Side-chain swaps in a nanobody against a Morganellaceae toxin

The target is a restriction endonuclease fold toxin 5 domain-containing protein from Morganellaceae: MDTNFDGWKPAQCLFLEAKAKYDQFFKDGEPNDFYKNIKLKGKRSGYDSMINQARRQNLVCETLDNIPKSHWHFLEPISYEYFLTAFSMFPNITVFNTKL

The starting binder is a nanobody: QVQLVESGGGLVQAGGSLRLSCAASGSISSDATAGWYRQAPGKERELVAAITDGGDTWYADSVKGRFTISRDNAKNTVYLQMNSLKPEDTAVYYCNFFYEEEGGGITIIINYWGKGTPVTVSS

Backbone model:
């Protein structure tokens, strides 16, 4: 039986992200136009910032031989379901729907 | 504690104008985005207009060219000028301030919502 879960939890999680109250940025299950297109705090939309953060973390994990992982906890269901799919291209990211 | 106080709603004939105001009491982050949402009976609440801390604006397609959002940061107040009103603009309008708070790998959107101000546009 593989018991790596206990032996590697701290060493395997380089990034831990929790994202709360993001469902407000979705309409009909898709990012609304504001979240996707309006630049905040300078250069990026909220959506692009979210994607870029995931991309950067996945890249760091790749440069470390895909050993470390990034765990993302979305607290609300619509954003969870969307980013579960949207981050599927990032093999070192795991997305959870976490209730607090 | 932050409270939002909306005013300026009411009954208006099609083609008319209204100006909504939303004043925030208490301390709001200087990087907050302000917005106006609306909700008609039986429909989802929708974002109608938003203005960032840097003054960039966004409008839903249904209101572009007719509505203008503005803010007075010294008064922590956001405004919505609504011109050329149509019956389909009838809704309860809610103001909102939001900003991102980050710490220890946690990011949460902090929201403050008004109680809403009804707008009725008669034909």
């Amino acid at each position: 039986m593989d018991t790596n879960f206990d032996g590697w939890k701290p060493a395997q999680c380089l990034f831990l992200e929790a994202k709360a109250k993001y469902d407000q940025f979705f309409k009909d299950g898709e990012p609304n136009d504001f979240y996707k297109n309006i630049k905040l705090k300078g250069k990026r939309s909220g959506y692009d910032s979210m994607i870029n953060q995931a991309r950067r973390q996945n890249l760091v994990c790749e440069t470390l031989d895909n050993i470390p992982k990034s765990h993302w906890h979305f607290l609300e269901p619509i954003s969870y379901e969307y980013f579960l799919t949207a981050f599927s291209m990032f093999p070192n990211i795991t997305v959870f729907n976490t209730k607090l | 504690q932050v409270q939002l106080v909306e005013s300026g709603g009411g009954l208006v004939q099609a083609g008319g104008s209204l100006r909504l105001s939303c004043a925030a009491s208490g301390s709001i982050s200087s990087d907050a985005t302000a917005g106006w949402y609306r909700q008609a009976p039986g429909k989802e609440r929708e974002l109608v207009a938003a203005i960032t801390d840097g003054g960039d604006t966004w409008y839903a397609d249904s209101v572009k060219g007719r509505f203008t959002i503005s803010r007075d940061n010294a008064k922590n107040t956001v405004y919505l000028q609504m011109n050329s009103l149509k019956p389909e603009d009838t809704a309860v309008y809610y103001c909102n301030f939001f900003y991102e708070e980050e710490g220890g790998g946690i990011t949460i959107i902090i929201n403050y919502w008004g109680k809403g101000t009804p707008v009725t546009v008669s034909s």

The site spans a target strand (Leu16 to Ala20), the following loop (including Lys21, Tyr22, Gln24 and Phe25), a helix bearing Asp33, Phe34 and Asn37, and a loop from Ile38 to Lys43. The binder's CDR3 pairs with the strand, while its CDR1, CDR2 and framework gather around target Phe34.

All structures here are models, and every outcome is computed from them rather than measured. Numbering is sequential along each chain, not by an antibody scheme. Each mutant is made from and compared with the current lead, initially the starting binder.

1. What does Ile109Val do in CDR3? Result: predicted affinity is about unchanged. Valine keeps the backbone hydrogen bond to target Ala20 and the packing on Lys21, Tyr22 and Phe25, so isoleucine's extra carbon seems dispensable. The lead stays.

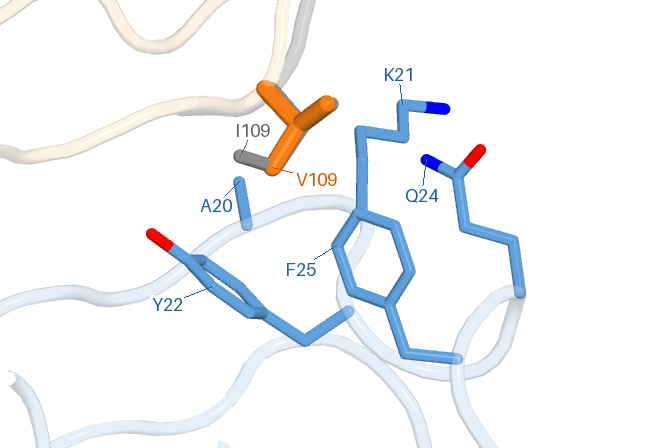
Ile109Val near Ala20, Lys21, Tyr22 and Phe25, with the old side chain gray, the new one orange and target residues blue. Dashes in these pictures mark polar contacts in a single prediction; the description keeps to bonds found in a majority of the models.

2. How do Asp31Ser, Glu100Gln and Asn111Asp fare together? Result: the mutant ranks worse. In the lead, Asp31 forms a salt bridge with target Lys41, Glu100 hydrogen-bonds to Tyr22, and Asn111 grazes Gln24. Losing the bridge may hurt, but the mutant cannot be placed reliably, and no swap is isolated.

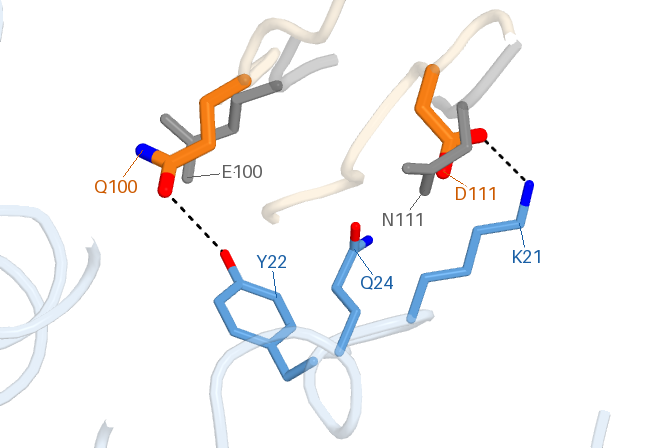
Glu100Gln and Asn111Asp near target Lys21, Tyr22 and Gln24.

3. What follows from Thr52Tyr with Ile106Val? Result: a predicted loss. Thr52 in CDR2 only brushes target Ile38, Lys39 and Leu40, while Ile106 rests on Ala18. Tyrosine might crowd the loop, or valine might cover less of the strand, but the model is too uncertain to tell.

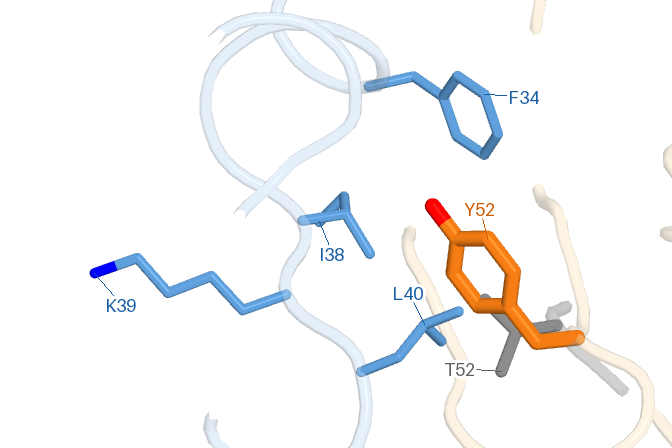
Thr52Tyr near target Ile38, Lys39 and Leu40.

4. What happens with Trp58Ile in CDR2? Result: the modelled interaction gets weaker, with no dependable pose. Tryptophan hydrogen-bonds to target Asp33 and lies against Asp33, Phe34 and Ile38. Isoleucine has neither the broad ring nor its hydrogen-bond donor, which probably explains the loss.

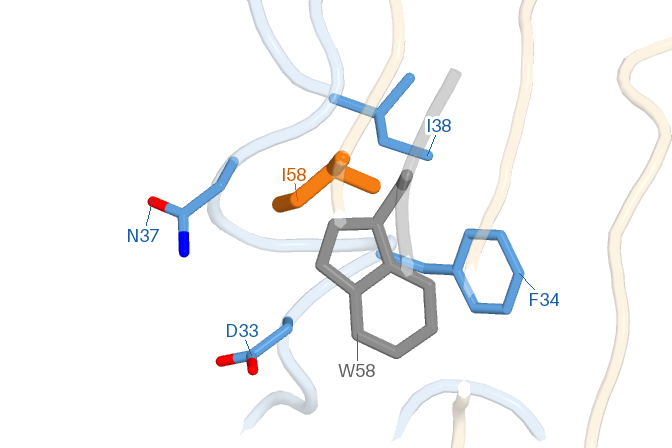
Trp58Ile near target Asp33, Phe34, Asn37 and Ile38.

5. How does the calculation treat Trp58Tyr, Ile109Asn and Asn111Glu? Result: it disfavors them. The ring facing the target helix shrinks, a polar amide replaces the hydrocarbon against target Tyr22 and Phe25, and a charge replaces the residue grazing Gln24. Any could contribute, and the new contacts are uncertain.

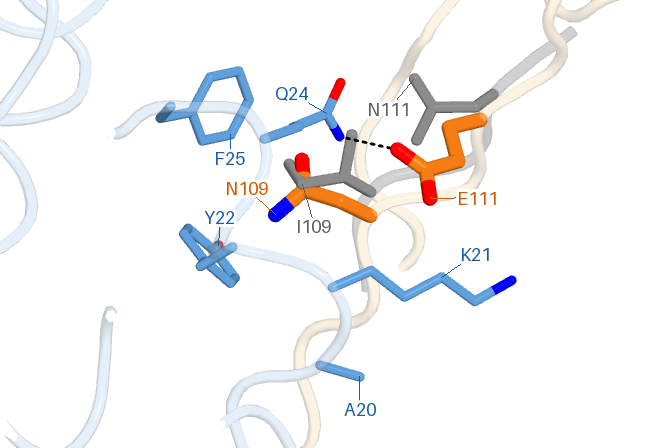
Ile109Asn and Asn111Glu near target Lys21, Tyr22, Gln24 and Phe25.

6. What about Asp31Gln, Ile106Leu and Ile109Met? Result: predicted affinity falls. Glutamine lacks the charge that pairs with target Lys41, and the other swaps reshape side chains resting on target Ala18 and the Tyr22 loop. Without a trustworthy pose, the cause stays open.

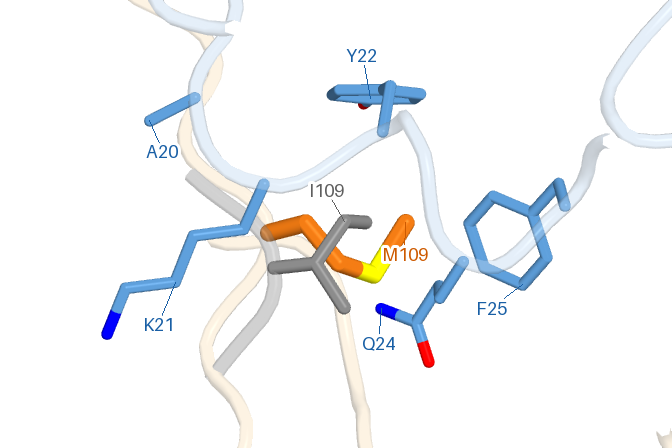
Ile109Met near target Ala20, Lys21, Tyr22 and Phe25.

7. What do Trp58Lys and Thr107Met do? Result: the mutant ranks far worse and has no settled pose. Lysine removes the ring against the target helix. Methionine removes a hydroxyl that hydrogen-bonds to target Lys19, at a residue whose backbone pairs with Ala18 and Ala20. Both patches may suffer.

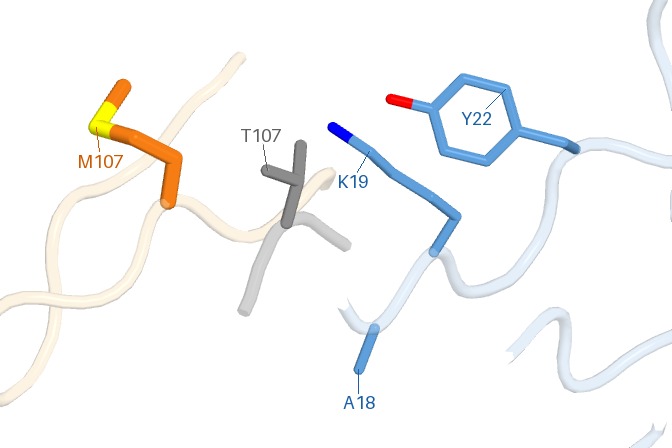
Thr107Met near target Ala18, Lys19 and Tyr22, overlaid on the lead's pose.

8. How does Thr33Val in CDR1 compare? Result: the predicted ranking hardly moves. These similarly shaped residues both touch target Phe34, suggesting that the hydroxyl adds little. The starting binder remains the lead.

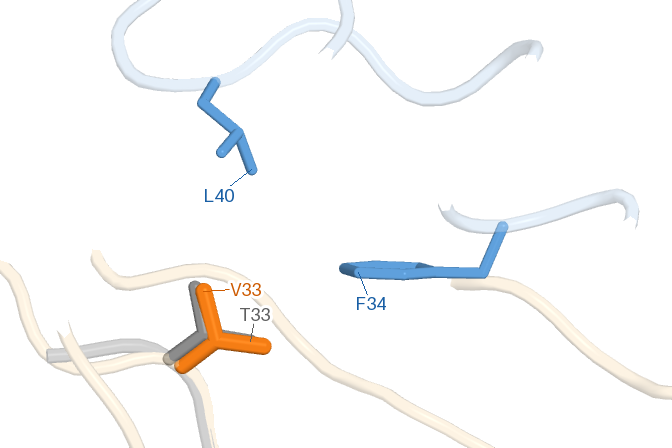
Thr33Val near target Phe34 and Leu40.

9. What comes of combining Thr33Val, Glu102Arg and Ile109Pro? Result: a predicted gain, and a new lead. Proline cannot donate the backbone hydrogen bond to target Ala20, but adds Gln24 to the packing on Lys21, Tyr22 and Phe25. Val33 still touches Phe34. Arg102, replacing a glutamate with no steady contact, sits near the like-charged target Lys19, which is no obvious help. Binder Ala50 and Trp58 leave Phe34, with Ala50 reaching Ile38 and Trp58 reaching Asn37. This mutant alone cannot assign the credit.

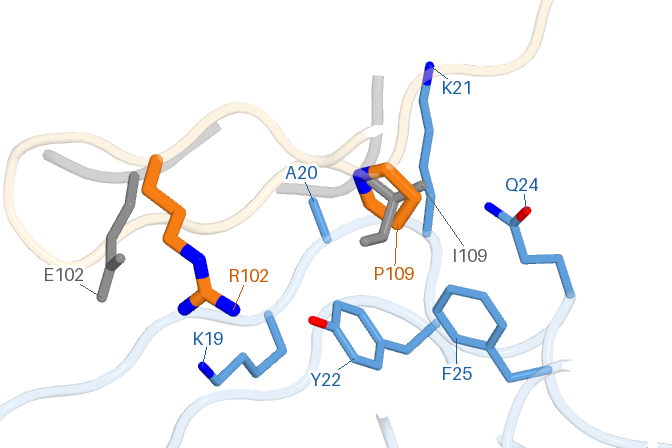
Ile109Pro and Glu102Arg near target Lys19, Lys21, Tyr22, Gln24 and Phe25.

10. What does Thr107Asp do? Result: predicted affinity rises, and the swap is kept. Aspartate preserves the backbone pairing with target Ala18 and Ala20 and forms a salt bridge with Lys19, apparently outweighing repulsion from nearby Glu17. Elsewhere, binder Glu44 gains a salt bridge with target Lys27, while binder Gly105 loses its backbone bond to Ala18.

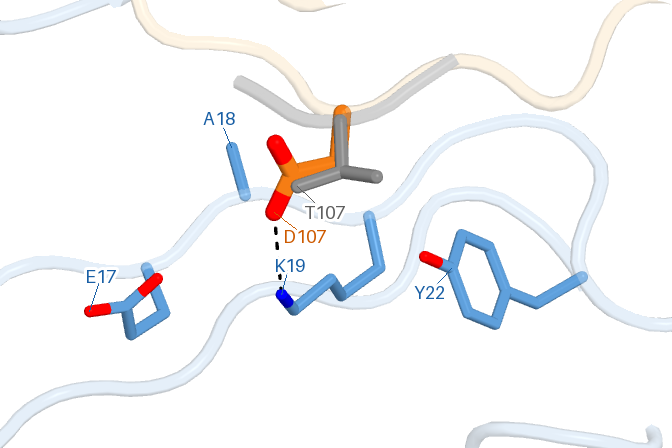
Thr107Asp near target Glu17, Ala18, Lys19 and Tyr22.

11. How do Phe98Leu, Gly105Met and Asp107Glu fare? Result: the mutant ranks worse. Leu98 still contacts target Phe25 and Phe34, Glu107 retains the bridge to Lys19, and Met105 gains packing on Leu16. These contacts do not explain the loss.

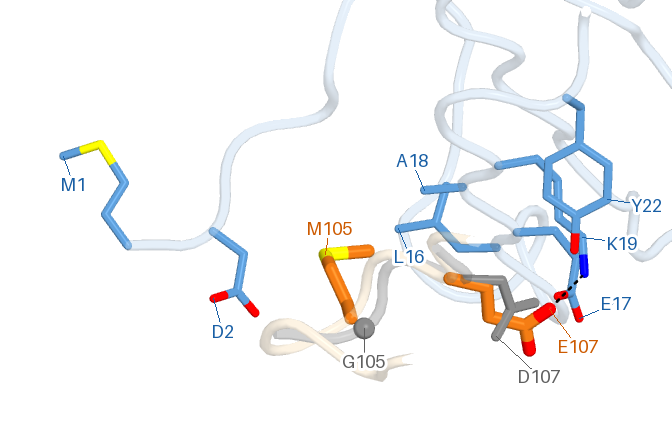
Asp107Glu and Gly105Met near target Leu16, Glu17, Ala18 and Lys19.

12. What is the effect of Pro109Ile? Result: the modelled interaction gets much weaker. Isoleucine holds target Tyr22 and Phe25 but loses Lys21 and Gln24, without recovering the Ala20 bond. The pose shifts, and binder Glu44 parts from target Lys27. In this background, proline's rigid ring may help seat CDR3.

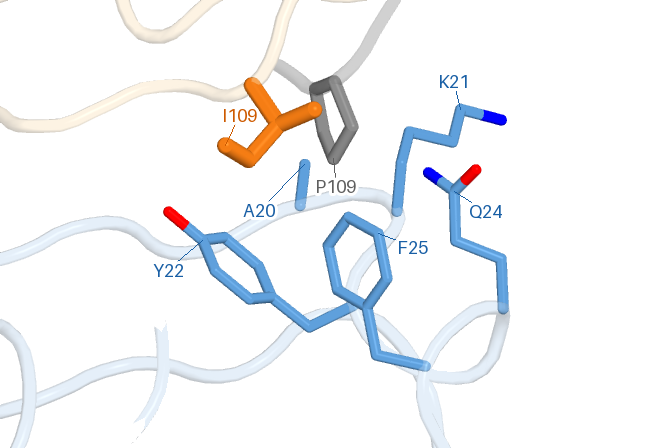
Pro109Ile near target Lys21, Tyr22, Gln24 and Phe25.

13. What about Arg102Glu, Asp107Leu and Pro109Val? Result: a large predicted loss, with no reliable placement. Arg102 has no steady contact in the lead, whereas Asp107 pairs with target Lys19 and Pro109 fits against the Tyr22 loop. Removing the acid at 107 is a plausible cause, though it is not isolated.

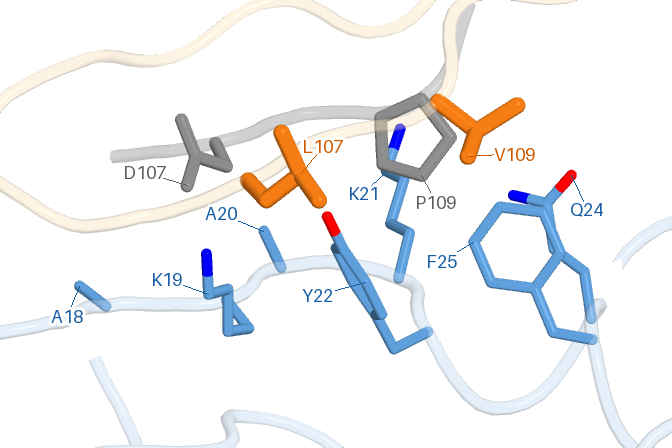
Asp107Leu and Pro109Val near target Lys19, Ala20, Tyr22 and Phe25, overlaid on the lead's pose.

14. How does Phe98Ile with Pro109Val perform? Result: the calculation favors it, and it becomes the lead. Ile98 keeps contact with target Phe25 and Phe34, so an aromatic ring seems unnecessary here. Val109 restores the backbone bond to Ala20 while retaining proline's packing partners. Binder Asp53 also gains a salt bridge with target Lys41. Either swap could be responsible.

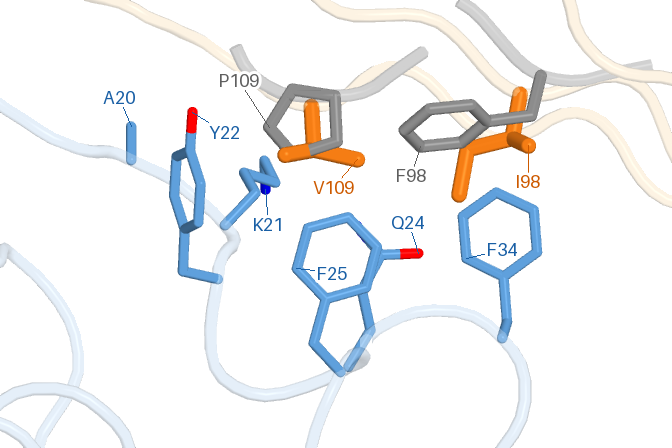
Pro109Val and Phe98Ile near target Ala20, Tyr22, Phe25 and Phe34.

15. What follows from Asp107Leu and Val109Ile? Result: predicted affinity falls sharply. Leu107 keeps the backbone pairing but cannot form the salt bridge with target Lys19, and binder Asp53 loses its bridge to Lys41. Ile109 keeps valine's contacts. The missing charge is a likely factor, though extra bulk at 109 may also matter.

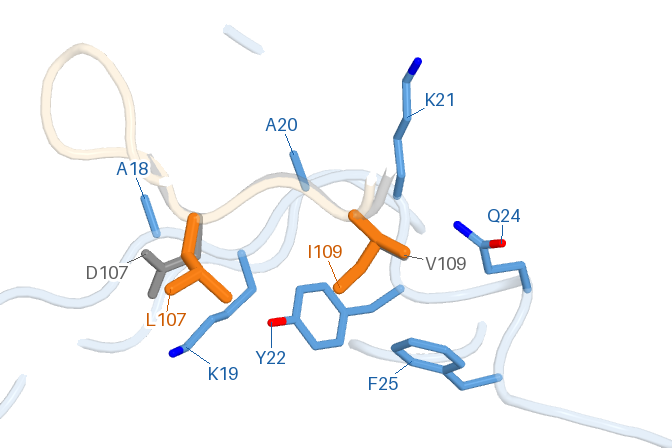
Val109Ile and Asp107Leu near target Lys19, Ala20, Tyr22 and Phe25.

16. What does Val109Lys do? Result: the mutant is strongly disfavored by the calculation, and its pose is uncertain. Valine nestles against target Tyr22 and Phe25. A long, charged side chain probably suits those rings poorly, especially beside the target's own Lys21.

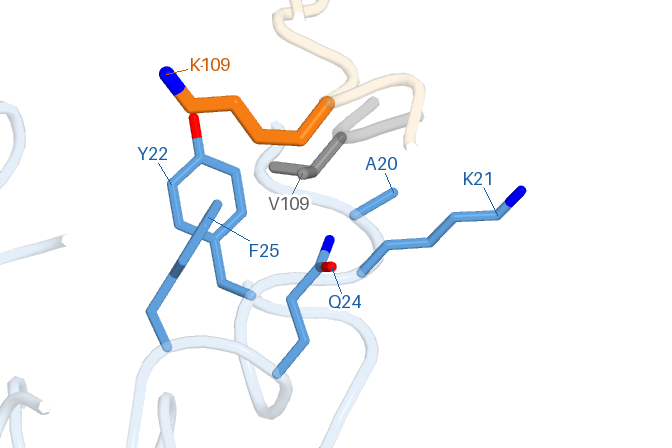
Val109Lys near target Lys21, Tyr22, Gln24 and Phe25.

17. How do Thr52Asn, Gly103Ile and Val109Pro fare? Result: the modelled interaction gets stronger, and all three swaps are kept. Asn52 hydrogen-bonds to the backbone of target Lys39, which threonine only brushes. Position 103 has no steady contact before or after. Pro109 keeps the loop packing but gives up the Ala20 bond, and binder Asp53 leaves target Lys41. The new hydrogen bond may help, but its share is unknown.

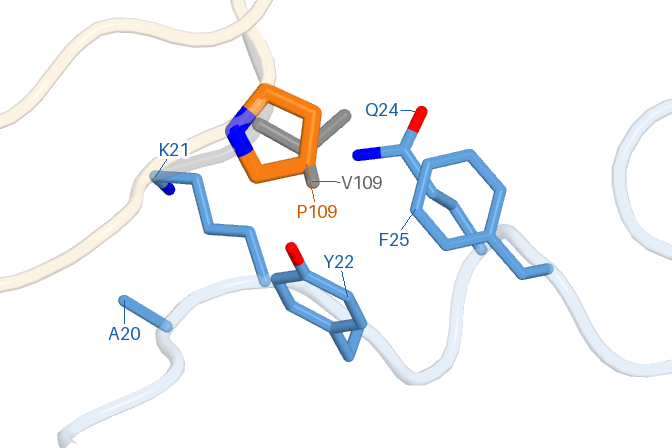
Val109Pro near target Ala20, Lys21, Tyr22, Gln24 and Phe25.

18. What happens with Pro109Lys? Result: the mutant ranks far worse. Lysine regains the backbone bond to target Ala20 and touches Tyr22 and Phe25, but loses Lys21 and Gln24. A compact, uncharged fit appears to matter more than that bond.

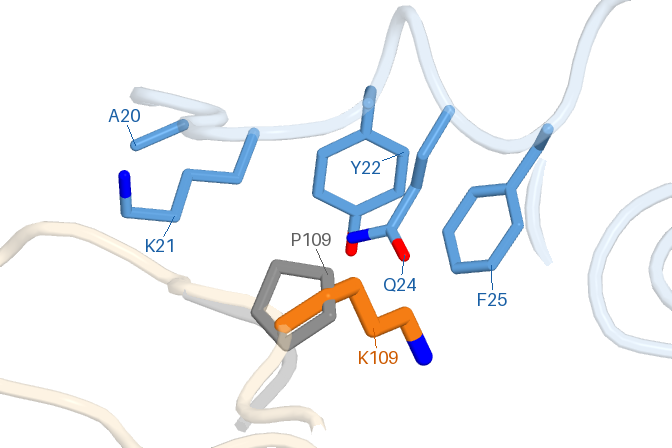
Pro109Lys near target Ala20, Lys21, Tyr22, Gln24 and Phe25.

The best design overall is mutant 17, carrying Thr33Val, Thr52Asn, Phe98Ile, Glu102Arg, Gly103Ile, Thr107Asp and Ile109Pro. It ranks far better than the start, and its interface is predicted with confidence.

Its sequence is: QVQLVESGGGLVQAGGSLRLSCAASGSISSDAVAGWYRQAPGKERELVAAINDGGDTWYADSVKGRFTISRDNAKNTVYLQMNSLKPEDTAVYYCNFIYEERIGGIDIPINYWGKGTPVTVSS

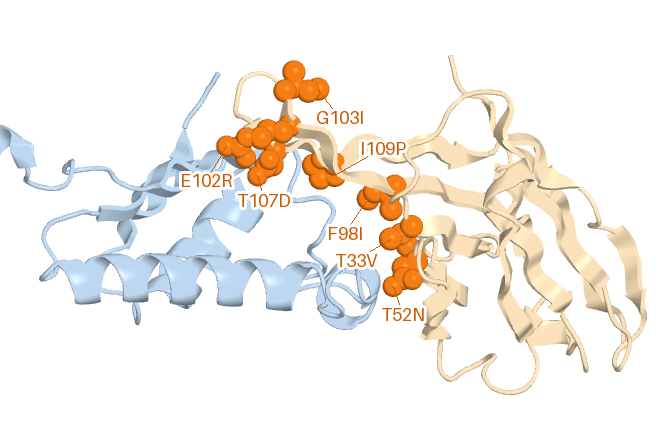
The whole final complex, with the target pale blue, the binder pale orange and side chains that differ from the start as orange spheres.

For this target, the predictions favor a CDR3 that pairs with the strand at Ala18 and Ala20, with aspartate at binder position 107 facing target Lys19. At 109 they favor compact, nonpolar proline or valine against the target's Lys21 to Phe25 loop. Binder Trp58 supplies a broad ring against the target helix, and hydrophobic residues at 33, 47 and 98 cover target Phe34. Around the edge, the best model pairs binder Asp31, Glu44 and Asp56 with target Lys41, Lys27 and Lys43, and binder Asn52, Glu100 and Asn111 with the Lys39 backbone, Tyr22 and Gln24, though none of these is tested alone. The predictions argue against lysine at 109, isoleucine there in place of proline, and trading Trp58 for a smaller side chain. Less directly, since those swaps come with others, they also argue against a hydrophobic side chain at 107.